The target is a C2 domain-containing protein from asterids, possibly a single domain of it.

Target sequence: MEYRNFEVTINSARDLEDVRKVFKMEVHARVSIGNHPESEKRTPVGHGGTNPSWNFTINFIISEAMLTSYTSMLVIKLYCSRILGDRYIGEMNLSMKELYEYACPFGGSARVTHPVQKGSVDSQGLLELAYKFGERAVAHNFLMTETIGYGVPCSDTC

Starting binder sequence: NDDGPETAEEIHRWGIANFRALIAARKRYRYLKKAGASKRAIRKAARLVKKLERNDRDYKKWVASQ

In silico complex, binder last:
């Protein structure tokens, strides 16, 4: 199995729907790949209300299989942070295969500006992000899981 | 239910919840000062109080405009 690092930087959004009306808009993004909610990672609250800026980088380990199929999606959901519970603003779903193919002429990295959507339908606002595919590597997890007592030395602090 | 702009009913619920949080945050701030907590802990508590106070002012201003 071959794997690589996928780096995504959530840069900014513009003209987001104001879901609070009265209170300050405090927006964060939740980022995941595929249908693995346990892999979801969050940005901090961005500066700028309905025009938030984060410039926050998130790293994933992805399999090469995700780059050959249209079923693996980069999912970004935008929420307004609130003390009683977050309020959904919108989302986007970007094919990992399409992101990879677009970046190939540019050395494996690119920038994207995408409409904020609700489901698959365009809504209010735009999100700006950048991404980078790392080098391919062979996964050794399979062998290390099978051969307890072999492989790379463990930290004693485990 | 958890998308789109907040309704007037939701804004009232948030205003009430914010006021309760403000009361608790002021008590914690006073406690930390009295207990001689670190400067960092006291500043963090003070920042939360100020945030909740701003929210309360914005809520009351909105209520007056209804």
């Amino acid at each position: 199995m071959e794997y690589r690092n996928f780096e995504v930087t959530i840069n900014s959004a513009r003209d987001l729907e104001d879901v609070r009306k009265v209170f300050k808009m405090e927006v964060h993004a939740r980022v995941s790949i595929g249908n693995h909610p346990e892999s979801e990672k969050r940005t901090p609250v961005g500066h700028g209300g309905t025009n938030p800026s984060w410039n926050f980088t998130i790293n994933f380990i992805i399999s090469e299989a995700m780059l050959t199929s249209y079923t693996s999606m980069l999912v970004i959901k935008l929420y307004c942070s609130r003390i009683l519970g977050d309020r959904y603003i919108g989302e986007m779903n970007l094919s990992m295969k399409e992101l990879y193919e677009y970046a190939c002429p540019f050395g494996g990295s690119a920038r994207v500006t995408h409409p904020v959507q609700k489901g698959s339908v365009d809504s209010q606002g735009l999100l700006e992000l950048a991404y980078k595919f790392g080098e391919r590597a062979v996964a050794h997890n399979f062998l290390m899981t099978e051969t307890i007592g072999y492989g790379v030395p463990c930290s004693d602090t485990c | 239910n958890d998308d789109g702009p907040e309704t007037a009913e939701e804004i009232h619920r948030w205003g009430i919840a914010n006021f309760r949080a403000l009361i608790a945050a002021r008590k914690r701030y006073r406690y930390l000062k009295k207990a001689g907590a670190s400067k960092r802990a006291i500043r963090k508590a003070a920042r939360l109080v100020k945030k909740l106070e701003r929210n309360d002012r914005d809520y009351k201003k909105w209520v007056a405009s209804q």

All structures here are computed, and whether a mutation strengthens, weakens or maintains binding is likewise calculated rather than measured.

Trial 1. What comes of changing aspartate 3 to glutamate, in the binder's opening loop? Asp3 rests against the target's Tyr88 and makes a backbone hydrogen bond to its Arg87.

Result: Predicted binding is essentially unchanged. Glu3 keeps both interactions, which apparently tolerate a longer side chain. The starting design remains the parent, the best design so far, on which the next trial builds.

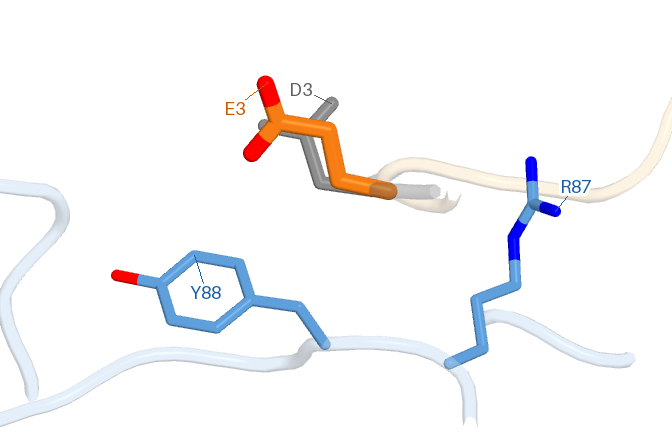
Aspartate 3 to glutamate beside Arg87 and Tyr88, with the old side chain gray, the new one orange and the target's residues blue. In every panel, a dashed line is a polar contact in that particular model; the description keeps to bonds found in a majority of the models.

Trial 2. How does the binder respond to alanine 21 to lysine? Ala21, in its first helix, only grazes the target's Ile83.

Result: The mutation is predicted to be very harmful and is dropped. No reliable bound structure emerges, but a long, charged side chain may fit poorly beside this hydrophobic residue.

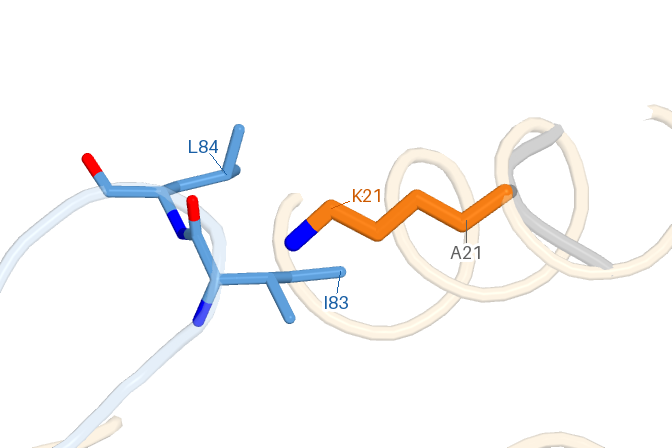
Alanine 21 to lysine near the target's Ile83 and Leu84, with the variant overlaid on the parent's pose.

Trial 3. Ala17, a turn earlier in that helix, lies against the target's Leu84. What does alanine 17 to aspartate do?

Result: Predicted binding is greatly reduced, and the binder cannot be placed with confidence. Pressing a carboxylate against leucine probably costs it water without supplying a polar partner. Ala17 stays.

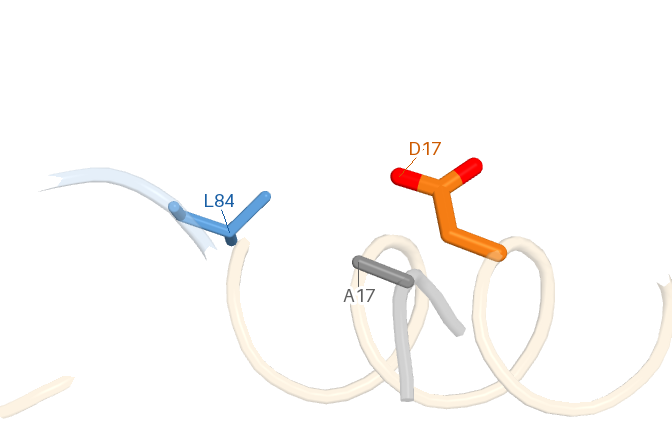
Alanine 17 to aspartate beside the target's Leu84.

Trial 4. What about glutamate 10 to arginine, where the first helix forms a salt bridge with the target's Arg87?

Result: This is predicted to be very harmful, leaving the binding mode uncertain. Reversing the charge likely turns attraction to Arg87 into repulsion, and the parent keeps Glu10.

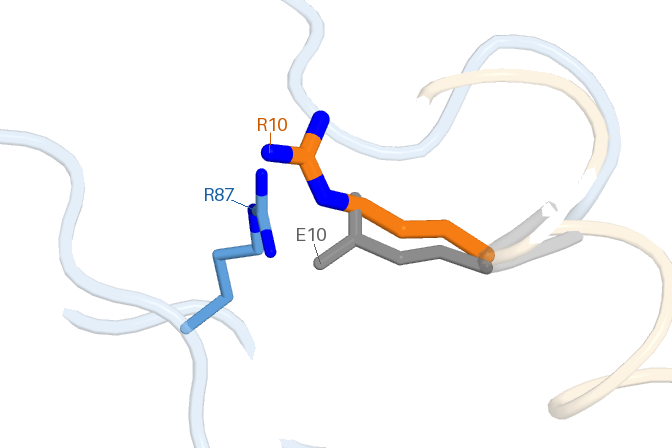
Glutamate 10 to arginine by the target's Arg87, with the variant superimposed on the parent's pose.

Trial 5. What is the effect of glutamate 6 to aspartate? This binder loop residue forms salt bridges with the target's Arg20 and Arg82, lies against Arg20 and Arg87, and hydrogen bonds to Val19, backbone to backbone.

Result: Predicted binding is reduced, with no dependable model of the complex. Aspartate has the same charge but is a methylene shorter, perhaps too short to reach both salt-bridge partners. Glu6 is retained.

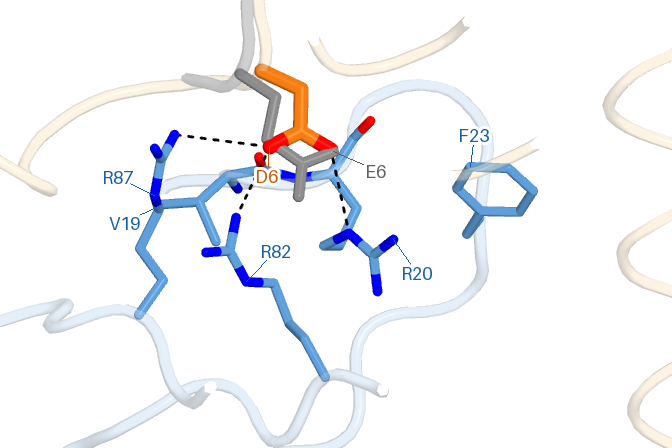
Glutamate 6 to aspartate among the target's Val19, Arg20, Phe23, Arg82 and Arg87.

Trial 6. Next door, Pro5 sits against the target's Lys21. How does proline 5 to glutamate fare?

Result: The mutation is predicted to be helpful, and this variant becomes the parent. Glu5 only brushes Lys21, so direct contact does not explain the gain. Extra negative charge near a basic stretch of the target may contribute, as may a more flexible loop.

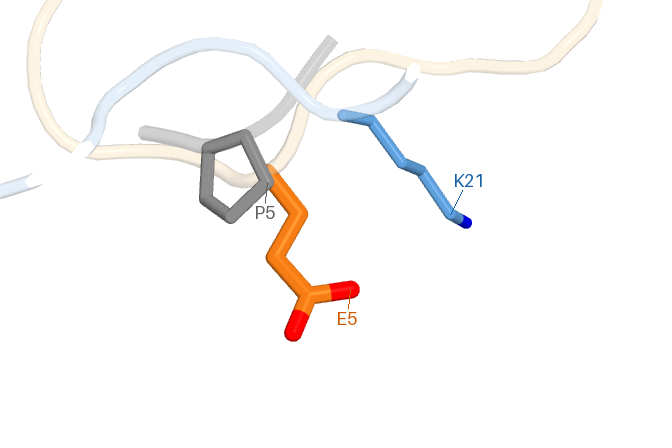
Proline 5 to glutamate near the target's Lys21, with the old binder overlaid on the new pose.

Trial 7. What follows from glutamate 6 to isoleucine? In this parent, Glu6 still pairs with the target's Arg20 and Arg82, lies along Arg20, and hydrogen bonds to the backbone of Lys21.

Result: Predicted binding falls sharply, and no convincing pose is found. Isoleucine's side chain can form neither salt bridges nor hydrogen bonds, which probably accounts for the loss. The parent stands.

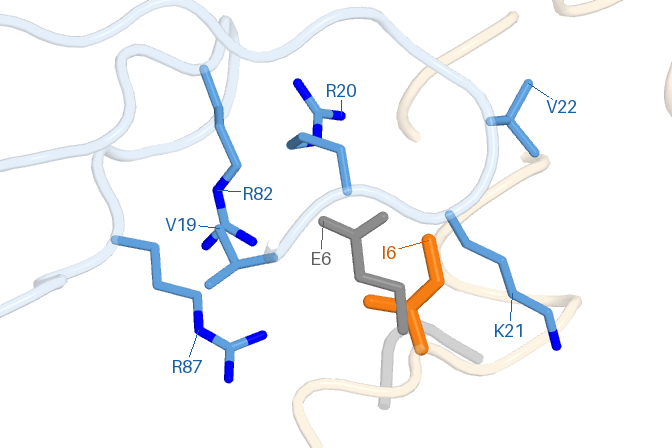
Isoleucine replacing glutamate 6, overlaid on the parent's pose, with the target's Val19 to Val22, Arg82 and Arg87.

Trial 8. What happens when isoleucine 11 to glutamate is combined with lysine 51 to leucine? Ile11, in the first helix, packs against the target's Lys21 and Val22. Lys51, in the second, lies against the target's Glu26 and forms a salt bridge with it.

Result: The pair is predicted to be very harmful and is discarded, with the complex left unresolved. One mutation puts charge at a hydrophobic contact and the other removes a charge pairing, so either or both could be responsible.

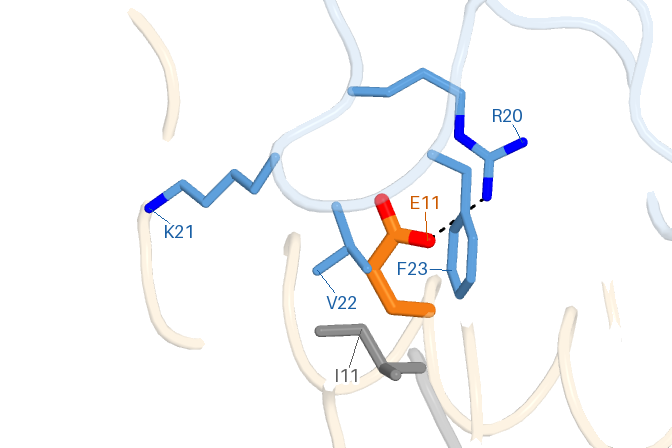
Isoleucine 11 to glutamate beside the target's Arg20, Lys21, Val22 and Phe23.

Trial 9. What of glutamate 6 to aspartate together with tryptophan 62 to phenylalanine? Glu6 bridges the target's Arg20 and Arg82, while Trp62, late in the second helix, covers the target's Val22.

Result: Predicted binding is much reduced, without a trustworthy pose, and neither mutation is kept. Asp6 was already unfavorable in the earlier parent. A smaller ring over Val22 may add to the loss, but Phe62 is not tested alone.

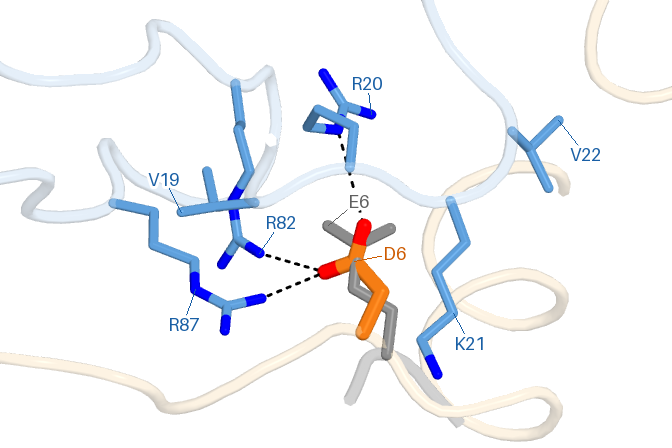
Glutamate 6 to aspartate with the target's Val19 to Val22, Arg82 and Arg87.

Trial 10. Trp14, in the first helix, nestles against the target's Phe23, Arg82 and Leu84. Where does tryptophan 14 to phenylalanine lead?

Result: Predicted binding is improved, and Phe14 joins Glu5 in the parent. It meets the same target residues, so the reason is not evident from the contacts, though the smaller ring may fit among them more easily.

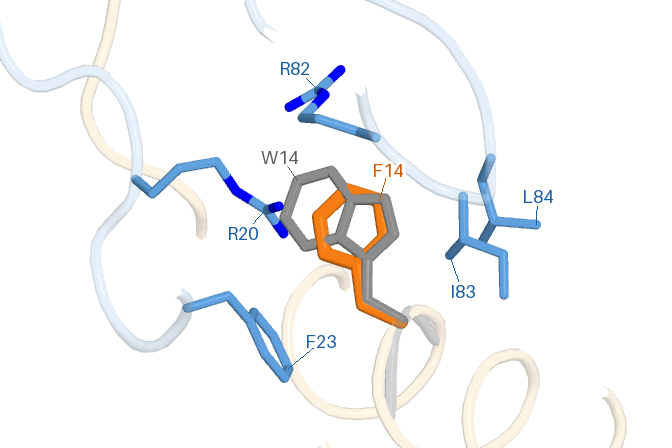
Tryptophan 14 to phenylalanine amid the target's Arg20, Phe23, Arg82, Ile83 and Leu84.

Trial 11. What does arginine 13 to tyrosine bring? Arg13, also in the first helix, just skims the target's Leu84.

Result: The mutation is predicted to be very harmful and is rejected. Tyr13 packs against the target's Ile83 and Leu84, but the binder's Ala17 loses its contact with both. Glu10 now meets the target's Leu84, and Phe14 its Arg20. The rigid ring seems to push the helix out of its earlier fit.

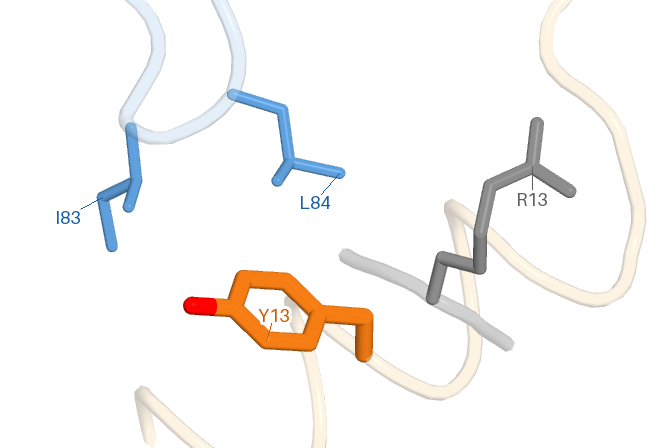
Arginine 13 to tyrosine beside the target's Ile83 and Leu84.

Trial 12. How do arginine 28 to glutamate and aspartate 58 to leucine work together? Arg28, in the first helix, has no lasting contact with the target, and Asp58, in the second, lightly touches the target's Val22.

Result: Together they are predicted to be helpful, and both enter the parent. Glu28 also makes no lasting contact, while Leu58 grazes the target's Val22, Phe23 and Lys24. Leucine may suit that largely hydrophobic surface better, and Glu28 may improve the overall charge balance, but their contributions cannot be separated.

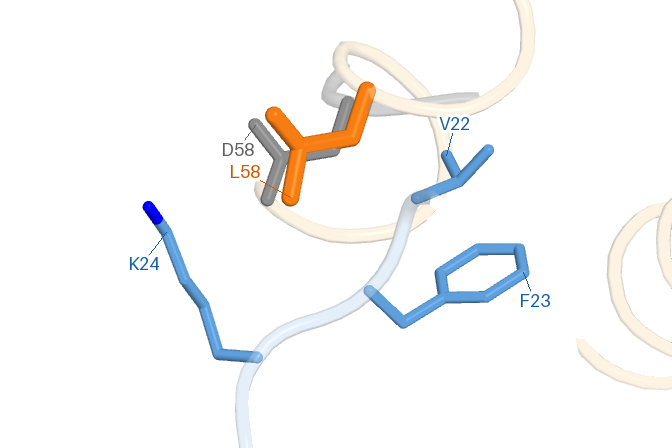
Aspartate 58 to leucine near the target's Val22, Phe23 and Lys24.

Trial 13. With Leu58 at the fringe of the target's Val22, Phe23 and Lys24, what is the effect of leucine 58 to phenylalanine?

Result: Predicted binding is reduced, so Leu58 stays. Phe58 touches the same residues just as lightly. The contacts leave the loss unexplained, although the ring may be an awkward shape here.

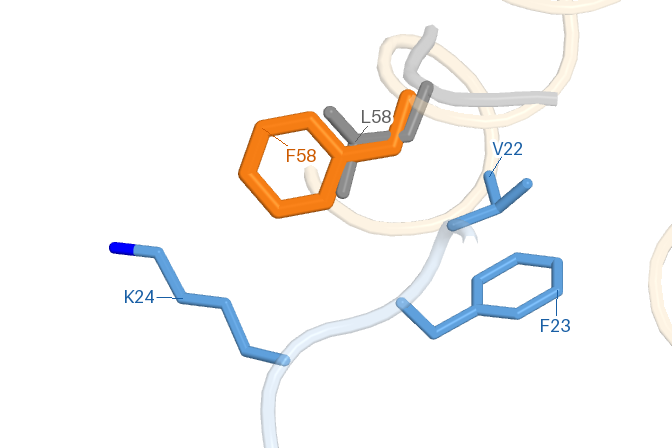
Leucine 58 to phenylalanine near the target's Val22, Phe23 and Lys24.

Trial 14. What about arginine 13 to methionine, where the binder makes glancing contact with the target's Leu84?

Result: This is predicted to be harmless but no real gain, and Arg13 is kept. Met13 packs against Leu84. Flexible like arginine, it may settle in without the disturbance tyrosine caused.

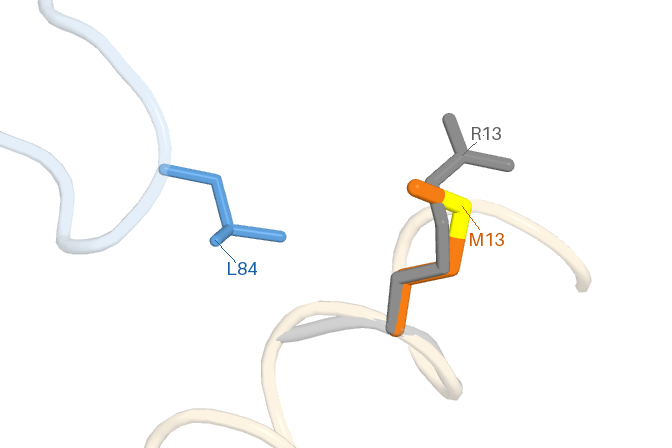
Arginine 13 to methionine beside the target's Leu84.

Trial 15. Gly15, in the first helix, comes just within reach of the target's Phe23. What does glycine 15 to serine do?

Result: The mutation is predicted to be harmful and is set aside. Ser15 has no steady contact with the target. Even a small polar side chain may hinder the close approach of Phe23.

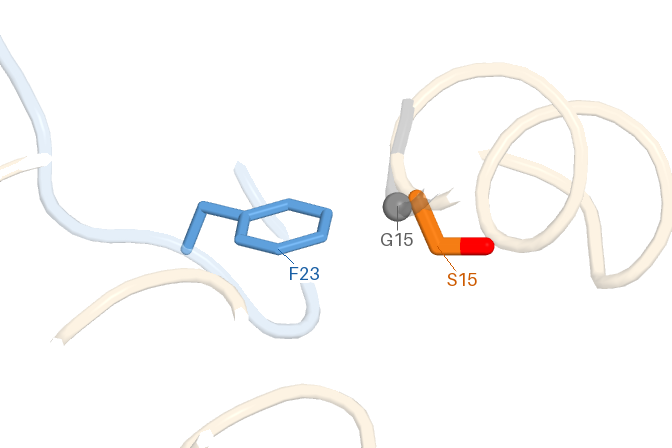
Glycine 15 to serine near the target's Phe23.

Trial 16. What comes of glycine 15 to aspartate alongside tyrosine 59 to glutamate? Gly15 grazes the target's Phe23, and Tyr59 packs against it from the second helix.

Result: Predicted binding is greatly reduced, and the parent keeps both original residues. Asp15 still grazes Phe23 and Glu59 still lies against it. Flanking a hydrophobic ring with carboxylates is probably costly, though neither mutation can be singled out.

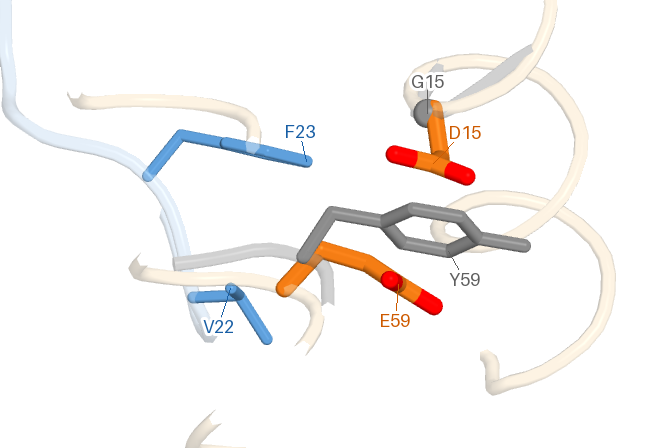
Tyrosine 59 to glutamate and glycine 15 to aspartate near the target's Val22 and Phe23.

Trial 17. How does the binder take phenylalanine 14 to glutamate with arginine 30 to lysine? Phe14 rests on the target's Phe23, Arg82 and Leu84, while Arg30, farther along the first helix, has no regular target partner.

Result: Predicted binding is about unchanged, and the pair is not adopted. Glu14 stays against Phe23 and gains a salt bridge to the target's Arg20, which may offset the packing lost at Arg82 and Leu84. Lys30 remains out of steady contact.

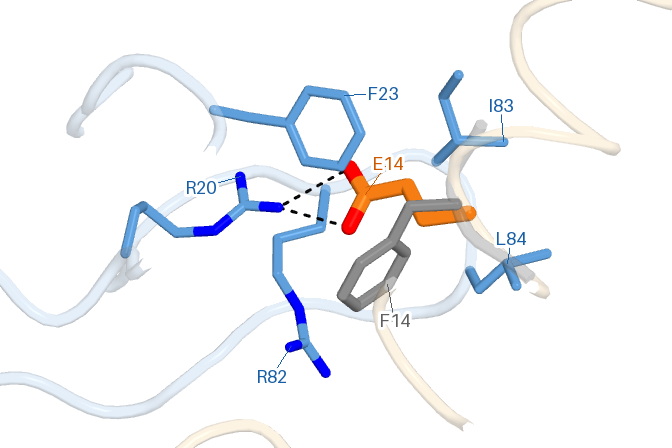
Phenylalanine 14 to glutamate amid the target's Arg20, Phe23, Arg82, Ile83 and Leu84.

Trial 18. What happens with glutamate 6 to glutamine? Glu6 pairs with the target's Arg20 and Arg82 and hydrogen bonds to the Lys21 backbone.

Result: The mutation is predicted to be harmful and is not kept. Gln6 makes a backbone hydrogen bond to Lys21, but the salt bridges pass to the binder's Glu5. The binder's Asp3 gains a backbone hydrogen bond to Arg82, while Asp2 and Gly4 lose theirs to the target's Arg87, and Lys51 loses its salt bridge to the target's Glu26. Without the charge at position 6, the loop appears to settle into a less favorable arrangement.

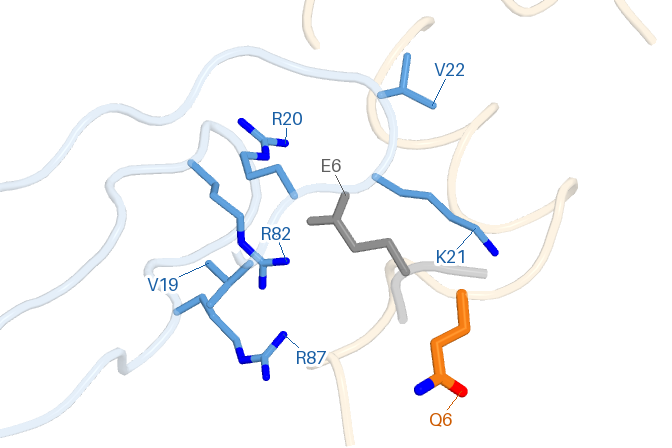
Glutamate 6 to glutamine with the target's Val19 to Val22, Arg82 and Arg87.

The best design overall carries proline 5 to glutamate, tryptophan 14 to phenylalanine, arginine 28 to glutamate and aspartate 58 to leucine. Its predicted binding is greatly improved over the start, and its interface is modelled with confidence.

Final binder sequence: NDDGEETAEEIHRFGIANFRALIAARKEYRYLKKAGASKRAIRKAARLVKKLERNDRLYKKWVASQ

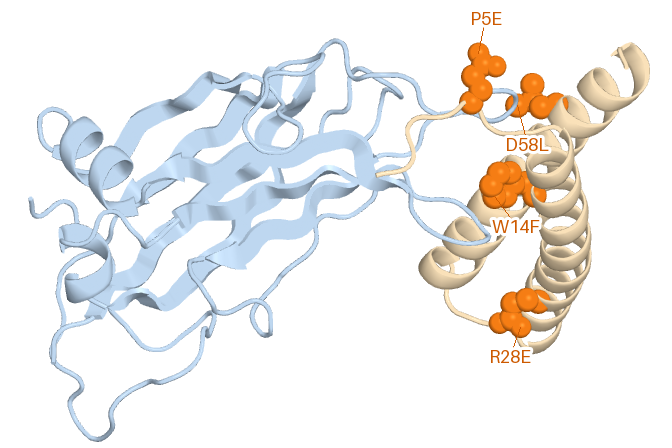
The whole final complex, with the target pale blue, the binder pale orange and the side chains that differ from the start as orange spheres.

For the target's basic patch, the predictions favor an acidic binder loop. Glu6 appears to need both its length and its charge to engage Arg20 and Arg82, since aspartate, glutamine and isoleucine all fall short. Glutamate is preferred to proline at position 5, and Asp2 and Gly4 make backbone hydrogen bonds to the target's Arg87. On the second helix, Lys51 and Arg54 supply positive partners for the target's Glu26.

For the target's hydrophobic loops, the predictions favor nonpolar side chains of fitting size. The binder's Ile11 and Trp62 cover Val22, its Phe14 and Tyr59 surround Phe23 along with Asn55, and its small Ala17 lies against Ile83 and Leu84. Phenylalanine beats tryptophan at position 14, where glutamate also seems tolerated, and leucine beats phenylalanine at 58.

The predictions argue against arginine at binder position 10, tyrosine at 13, replacing Gly15 with a polar residue, and putting aspartate at 17 or lysine at 21, where alanine faces the target's Ile83 and Leu84.